# A nanobody against a Streptomyces transcriptional regulator

The starting design is a nanobody that lies across a largely helical surface of a Streptomyces transcriptional regulator. All structures and binding outcomes described here are computed, and none has been measured.

Target sequence: MSRCALCEAEFAPAPRGRPSRFCSDRCRKARHQRERTLRAQVERYNRLARLNPEPYSSMWASMAADAQADLSKLS

Starting nanobody: QVQLQESGGGLVQAGGSLKLSCTASGLLSEFDILGWFRQIARKKREFVASIDVSGGSTNYLDSVKGRFIISRDDAKNTLYLQMNSLKPEDTAVYYCAAIGLYDPGPPFDFKVYWGQGTQVTVSS

Predicted starting complex, target first:
Amino acid sequence: MSRCALCEAEFAPAPRGRPSRFCSDRCRKARHQRERTLRAQVERYNRLARLNPEPYSSMWASMAADAQADLSKLS
Amino acid sequence: QVQLQESGGGLVQAGGSLKLSCTASGLLSEFDILGWFRQIARKKREFVASIDVSGGSTNYLDSVKGRFIISRDDAKNTLYLQMNSLKPEDTAVYYCAAIGLYDPGPPFDFKVYWGQGTQVTVSS
Repeated sequence: MSRCALCEAEFAPAPRGRPSRFCSDRCRKARHQRERTLRAQVERYNRLARLNPEPYSSMWASMAADAQADLSKLS
Repeated sequence: QVQLQESGGGLVQAGGSLKLSCTASGLLSEFDILGWFRQIARKKREFVASIDVSGGSTNYLDSVKGRFIISRDDAKNTLYLQMNSLKPEDTAVYYCAAIGLYDPGPPFDFKVYWGQGTQVTVSS
């Protein structure tokens, strides 16, 4: 049994071919969309942290770090 | 135009708890980020906690992680800060903030609407 990389449901992998990380094409597409969203957030929040002073810079940096952590979990 | 109002501050002994509330003249759910900031006497205002409205992700100042919990109730149009295990170092004026992100191109902009602040005093 395999575990879906998005929804964590158990599923039976195909007996041949490249092993799938996802229980469905819907989960595969959703994971890629979440990845794109998180990458954009990391980039945006890091930029805001660089361009703005405190007290905002620390908030933006914290939000970038959390988005990066979430993105790393998808890898 | 958007006016924020905090409540729930007061005097509490070290180790105690308080729950701050913030509501607004407009819908808080229409902002991108909601947050709490504080100003300790003789210091600059500092970030405490935020919540991303669309995704619900929360972020905290390291010194308050595990003790403070930001949350919101859309039905009541209210942002909360549950403050537990309070220390004298937490003594400050606490401000609610609502943050709108604009995307007009470089440079990216945001606008912050501030509340009036509520005093939290933690005695030893």

Residues are numbered sequentially along each chain, with no antibody numbering scheme. From the binder's CDR3, Leu101 and Phe108 meet the target's Arg44 and Arg47, respectively, while Phe110 reaches its Leu48, Asn52, Tyr56 and Trp60. The binder's Ile33, Ser50 and Ile99 gather around the target's Met59, Trp60 and Met63, and Asn59 of CDR2 extends the interface to the target's Asp66. Framework residues Phe37, Phe47 and Trp114 cover the target's Pro55, Tyr56, Ser58 and Met59.

Each variant is built on the best design so far, the reference, and compared with it. Replacements are always in the binder.

## The contacts with Arg44, Met59 and Asp66

The first variant combines L101S and D103E. The binder's Leu101 rests against the target's Arg44 and Trp60, and Asp103 grazes Arg44. Relative to the reference, predicted binding deteriorates. Neither new side chain keeps a steady contact, although contacts appear elsewhere, including a salt bridge from the binder's Lys65 to the target's Asp66. Serine is probably too small and polar to replace leucine against an indole ring, but D103E may share the blame.

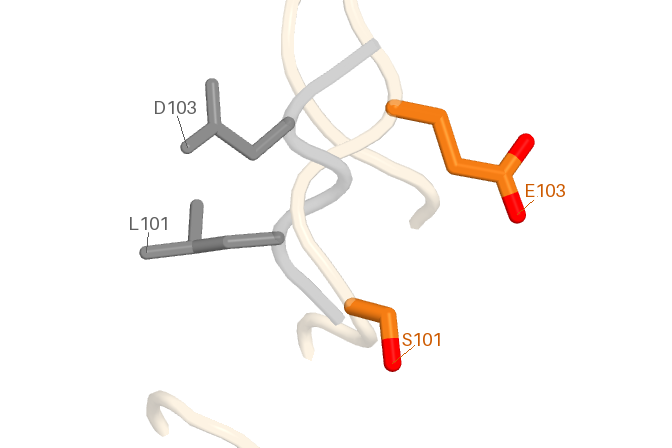
L101S and D103E, with the old binder laid onto the new pose; old side chains are gray, new ones orange and target residues blue, though none is close enough to be drawn here. Here and below, any dashes link polar atoms that lie close in one sampled model; the text follows the consensus of the predictions, so the two can differ.

Next come N59E and D103R. The binder's Asn59 lies along the target's Ser62, Met63 and Asp66, while Asp103 sits at the edge of its Arg44. All told, this variant is predicted to bind much more weakly, and it has no reliable pose. Charge repulsion is a plausible cause, since glutamate would approach the target's Asp66 and arginine its Arg44.

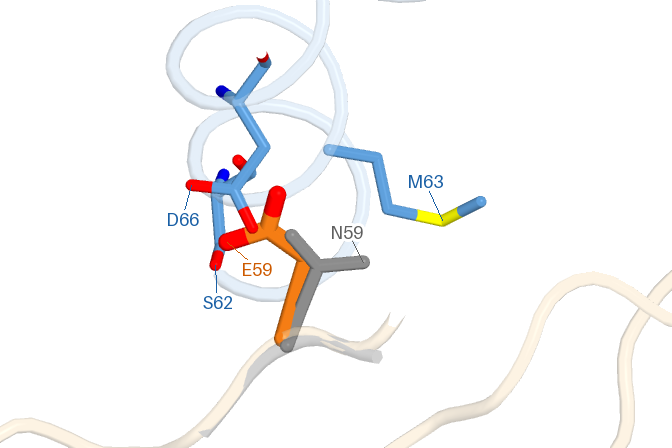
N59E laid onto the earlier design's pose, with the target's Ser62, Met63 and Asp66.

S50D and T58V both alter CDR2, where Ser50 touches the target's Met59 and Thr58 only brushes its Asp66. Once they are in the sequence, affinity is expected to be far lower. The model cannot place the binder with confidence. Pressing a carboxylate against methionine would be costly, though the effect of the valine cannot be separated out.

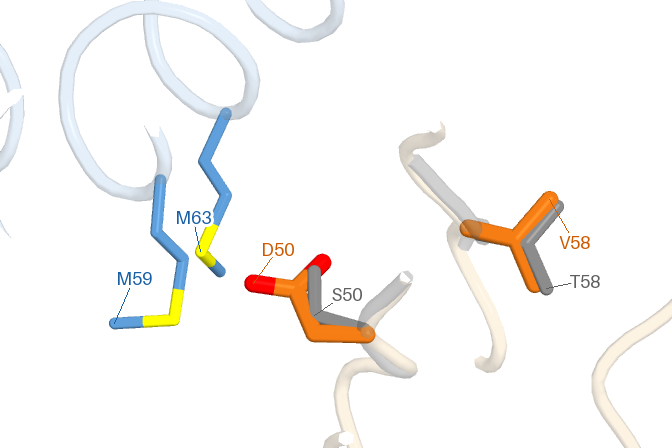
S50D and T58V laid onto the earlier design's pose, with the target's Met59 and Met63.

## The aromatic patch at Tyr56 and Trp60

L101T and F110Y change the binder's leucine beside the target's Arg44 and Trp60, and its phenylalanine among Leu48, Asn52, Tyr56 and Trp60. Carrying both, the binder forms a weaker predicted interaction than the reference. Thr101 finds no steady partner. Tyr110 keeps the target's Asn52 and Trp60, hydrogen-bonding to the latter, but gives up Leu48 and Tyr56. The new bond apparently does not repay the nonpolar contact lost at the two positions.

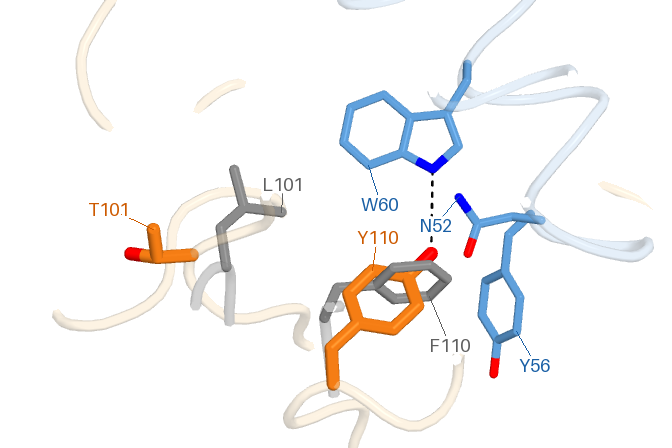
F110Y and L101T, with the old binder laid onto the new pose and the target's Asn52, Tyr56 and Trp60 drawn.

Another variant pairs I33L with V112K. The binder's Ile33 contacts the target's Trp60 and Met63, and Val112 leans on its Tyr56. Modelled binding under these replacements is impaired. With no trustworthy pose to inspect, I can only suggest that a long, charged lysine fits poorly where valine meets the ring. Leucine's different branching could matter too.

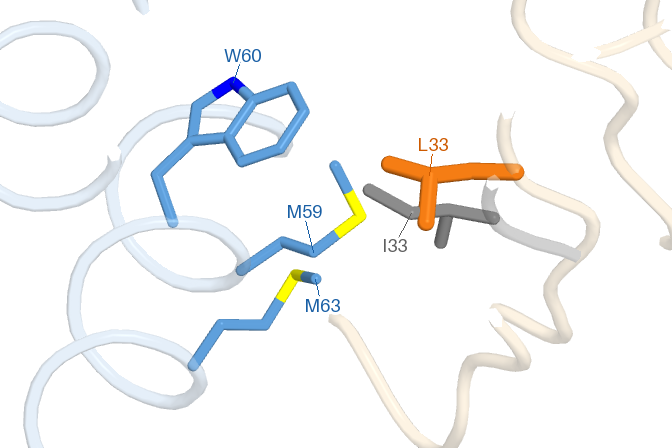
I33L with the target's Met59, Trp60 and Met63.

Y102F and V112L are chemically modest changes to a binder tyrosine that skims the target's Arg44 and to the valine against its Tyr56. Computed binding deteriorates sharply relative to the reference, and again the pose is uncertain. Both variants that lengthen residue 112 fare poorly, which hints at limited room there, although neither changes it alone.

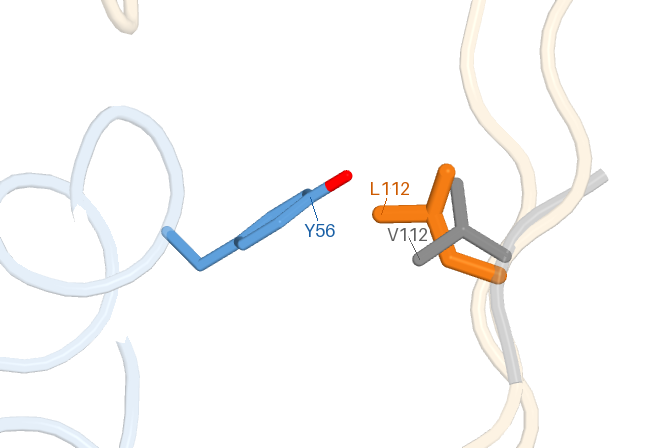
V112L beside the target's Tyr56.

## The Arg47 and Asp66 ends of the site

P106G and F108P act on CDR3. Pro106 has no steady contact with the target, and Phe108 lies against its Arg47. Overall, the variant is predicted to bind more strongly. Gly106 remains out of contact, but Pro108 reaches the target's Arg44 and Leu48 as well as Arg47. Moving the proline and adding a flexible glycine may let the loop settle closer to the helix. The pair shares the credit, and this variant becomes the reference.

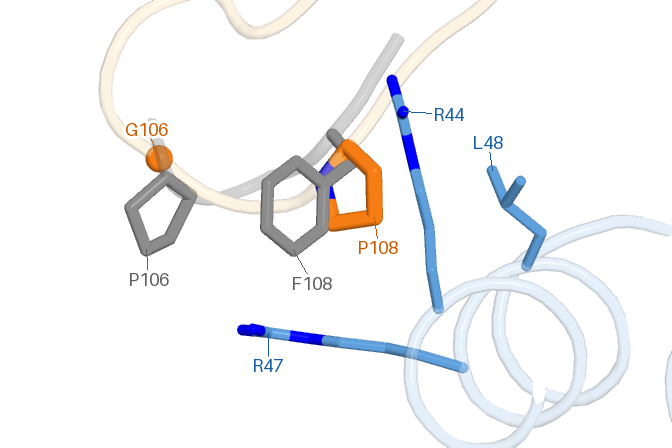
F108P and P106G with the target's Arg44, Arg47 and Leu48.

N59Y and P108I replace the binder's asparagine beside the target's Ser62, Met63 and Asp66, and its proline beside Arg44, Arg47 and Leu48. With these in place, predicted affinity is lower. Tyr59 loses the target's Ser62, Ile108 retains only a glancing contact with Leu48, and the binder's Leu101 parts from Arg44. Hydrogen bonds gained elsewhere do not seem to compensate. Proline may be holding a loop shape that isoleucine cannot, though tyrosine's bulk could also contribute.

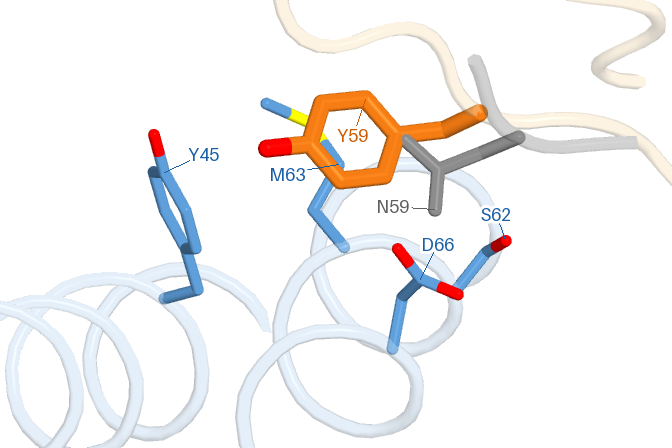
N59Y with the target's Tyr45, Ser62, Met63 and Asp66.

N59M and F110T change that same asparagine and the binder's phenylalanine among the target's Leu48, Asn52, Tyr56 and Trp60. The binder's modelled interaction is much weaker than that of the reference, with no dependable pose. Threonine would probably leave much of the hydrophobic patch uncovered, and methionine offers the target's Asp66 no hydrogen-bond donor.

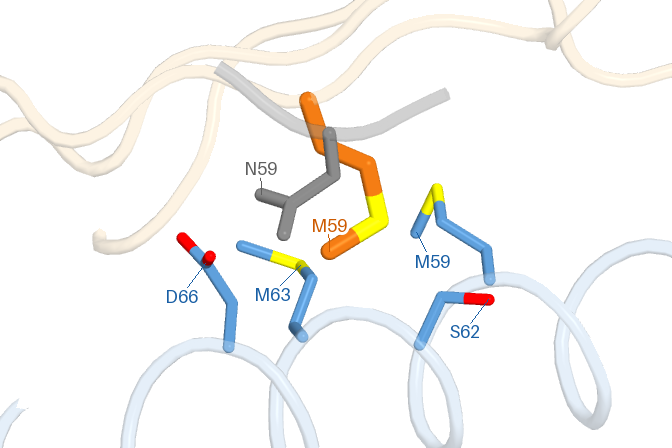
N59M with the target's Met59, Ser62, Met63 and Asp66.

The next pair is N59S and P107L. The binder's Asn59 still adjoins the target's Ser62, Met63 and Asp66, while Pro107 lightly touches its Arg47 and Leu51. Predicted binding under these replacements is improved. Ser59 keeps the target's Ser62 and Met63 and hydrogen-bonds to Asp66, whereas Leu107 merely brushes Arg47. The binder's Asp52 also gains hydrogen bonds to the target's Gln41 and Tyr45, and its Phe37 meets the target's Met59. The short serine may seat CDR2 more snugly, although a change in the CDR3 backbone could help. Both replacements pass into the new reference.

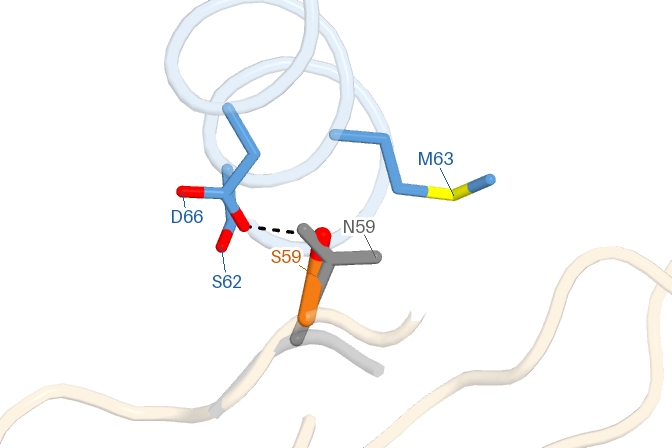
N59S with the target's Ser62, Met63 and Asp66.

## Around Trp60 and Met63

L101I and Y102F alter neighbours in CDR3. Leu101 contacts the target's Arg44 and Trp60, while Tyr102 now has no steady partner. Relative to the reference, predicted binding is essentially unchanged. Ile101 keeps leucine's contacts, as one might expect from a nonpolar side chain of equal size, and Phe102 stays out of contact. The reference is retained. This tolerance of Y102F also points toward V112L in the earlier pairing, albeit on a different background.

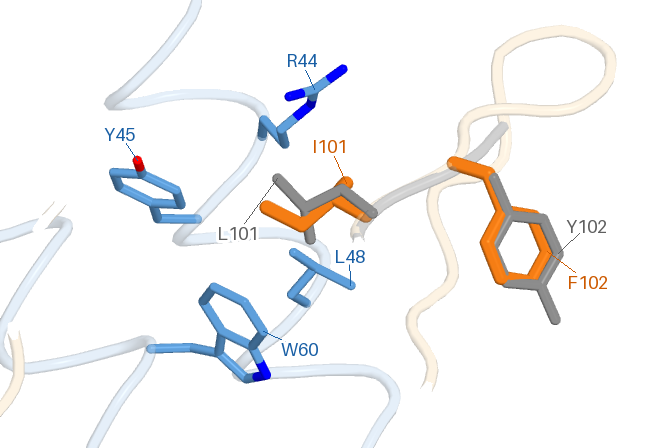
L101I and Y102F with the target's Arg44, Tyr45, Leu48 and Trp60.

S59N with L101I changes the binder's serine that hydrogen-bonds to the target's Asp66, along with the leucine at its Arg44 and Trp60. Taken together, they give far weaker predicted binding. Ile101 again holds its contacts. Asn59 touches the same target residues as serine but makes no hydrogen bond to Asp66, and the binder's Asp52 loses its bond to the target's Gln41. Since L101I is tolerated in the previous variant, losing the serine is the likely cause.

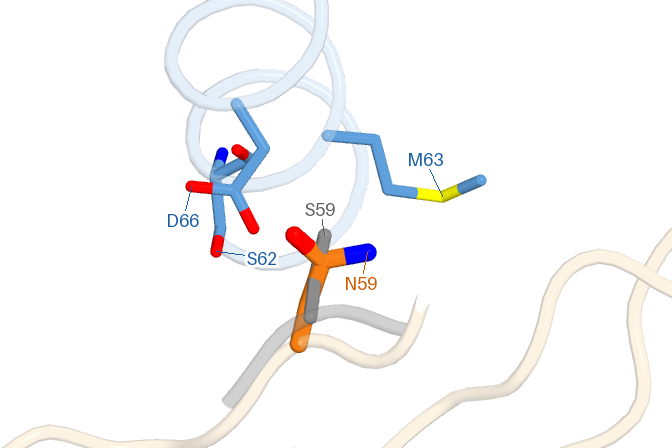
S59N with the target's Ser62, Met63 and Asp66.

I33V and L101I involve two binder residues that touch the target's Trp60, with Ile33 also meeting Met63 and Leu101 meeting Arg44. Once both are present, expected affinity is about the same. Each new side chain keeps its predecessor's partners, and the binder's Phe47 picks up the target's Ser62. Isoleucine's extra carbon at position 33 seems dispensable. The reference stays.

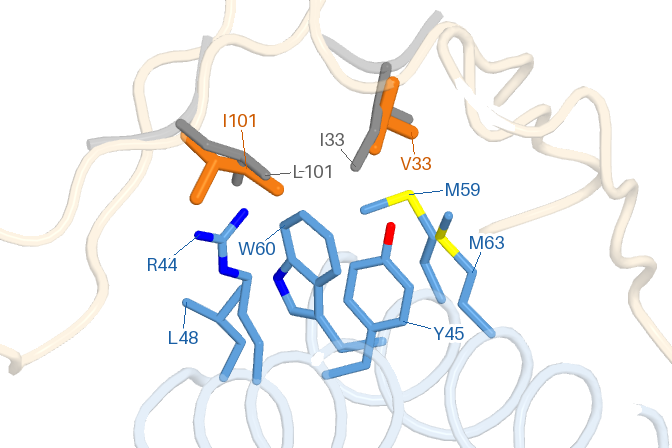
I33V and L101I with the target's Arg44, Tyr45, Leu48, Met59, Trp60 and Met63.

I33V is then paired with Y102F, changing the isoleucine at the target's Trp60 and Met63 and a tyrosine with no steady contact. The binder's computed interaction roughly matches that of the reference. Val33 preserves the packing, and Phe102 only grazes the target's Arg44, so the hydroxyl at 102 appears to contribute little. Neither replacement is kept.

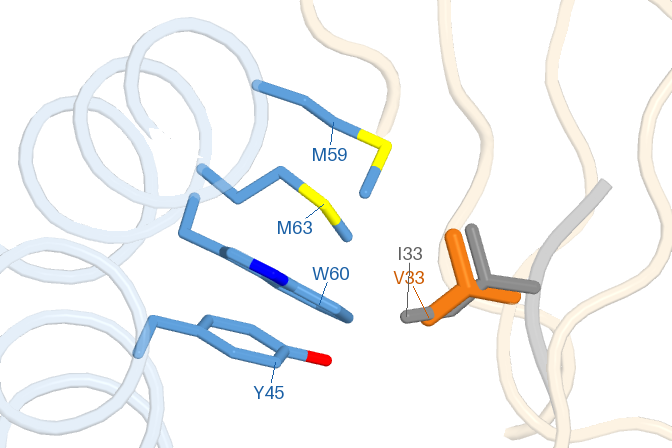
I33V with the target's Tyr45, Met59, Trp60 and Met63.

I33Y and F110L enlarge the binder residue at the target's Trp60 and Met63 and shrink the one spanning its Leu48, Asn52, Tyr56 and Trp60. Predicted binding is preserved. Tyr33 adds the target's Tyr45 and Met59, while Leu110 loses only Leu48. The binder's Ser59 gains hydrogen bonds to the target's Ser62, but its Asp52 lets go of Gln41, and Phe37 and Ile99 lose some packing. Gains and losses may cancel, so neither replacement is necessarily neutral alone. The reference stands.

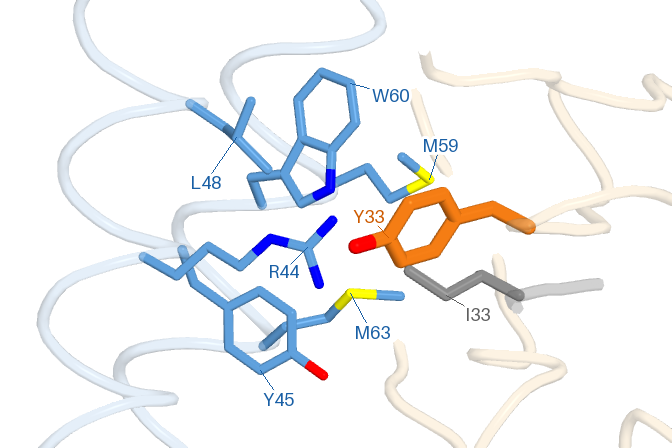
I33Y with the target's Arg44, Tyr45, Leu48, Met59, Trp60 and Met63.

## The polar rim and the CDR3 edge

D52N and S59N change the binder's aspartate that hydrogen-bonds to the target's Gln41 and Tyr45, and its serine bonded to Asp66. Against the reference, modelled binding deteriorates. The binder's Asn52 makes only faint contact with the target's Tyr45 and Met63, and Asn59 again lacks the bond to Asp66. Losing these polar anchors is a reasonable explanation, but S59N alone might account for it. The contacts do not explain why this drop is smaller than that of S59N with L101I.

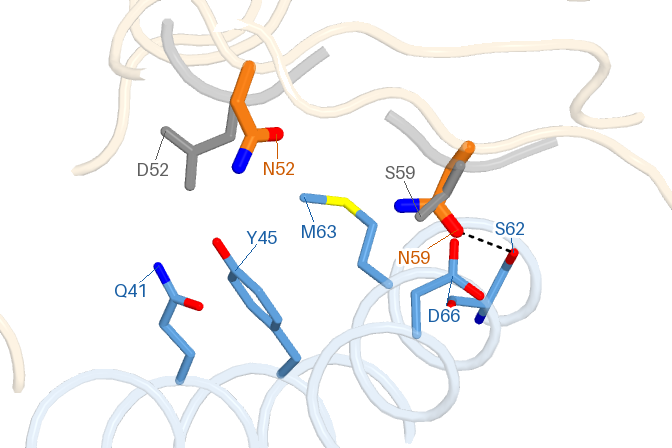
S59N and D52N with the target's Gln41, Tyr45, Ser62, Met63 and Asp66.

I33V and D109N replace the binder's isoleucine at the target's Trp60 and Met63 and an aspartate that just reaches its Leu48. All told, the variant is predicted to bind much like the reference. Val33 holds the same contacts and Asn109 stays peripheral, suggesting that the charge at 109 matters little. The reference is unchanged.

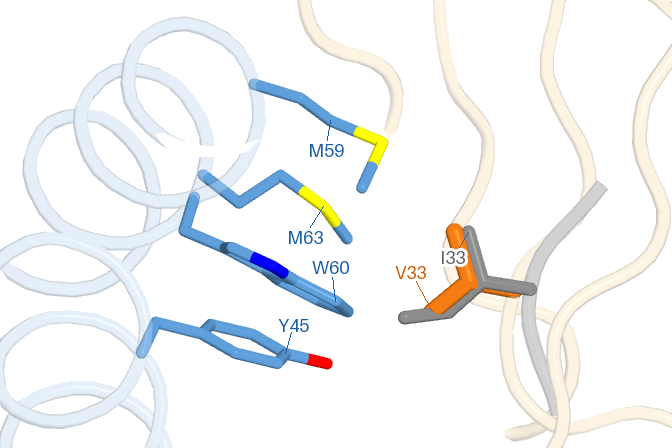
I33V with the target's Tyr45, Met59, Trp60 and Met63.

## The whole interface

The best design overall carries N59S, P106G, P107L and F108P. It is predicted to bind far better than the start, with moderate confidence in the modelled interface.

Final nanobody: QVQLQESGGGLVQAGGSLKLSCTASGLLSEFDILGWFRQIARKKREFVASIDVSGGSTSYLDSVKGRFIISRDDAKNTLYLQMNSLKPEDTAVYYCAAIGLYDPGGLPDFKVYWGQGTQVTVSS

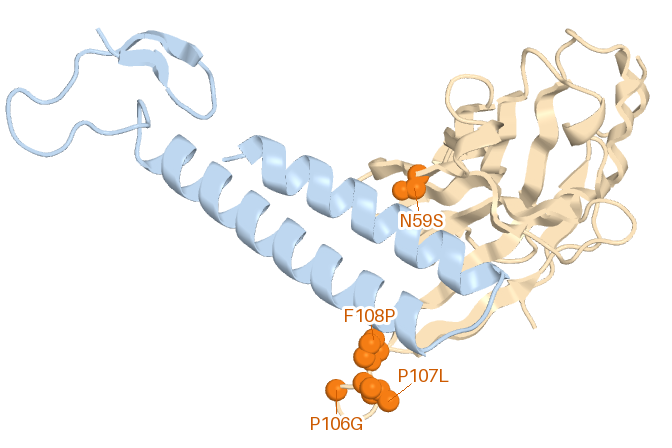
The final complex, with the target pale blue, the binder pale orange and side chains that differ from the start shown as orange spheres.

The predictions favor nonpolar cover over the target's Tyr56, Met59 and Trp60. On the binder, that means leucine or isoleucine at 101, isoleucine or valine at 33, a compact valine at 112 and phenylalanine at 110, with leucine at 110 tolerated alongside Tyr33. The binder's Phe37, Phe47, Ile99 and Trp114 complete this surface, though no variant changes them.

At the rim, the best-supported preference is the binder's Ser59, a small hydrogen-bond donor for the target's Asp66. In the final model, the binder's Asp52 bonds to the target's Gln41 and Tyr45, and Asp103 forms a salt bridge with its Arg44. The predictions also favor the binder's Pro108, introduced with Gly106, against the target's Arg47 and Leu48, while binder positions 102 and 109 accept conservative changes.

With the caution that every variant changes a pair of residues, the predictions argue against small polar side chains at binder positions 101 and 110, longer ones at 112 and larger ones at 59. They also disfavor a carboxylate against the target's Met59 and like charges facing its Arg44 or Asp66.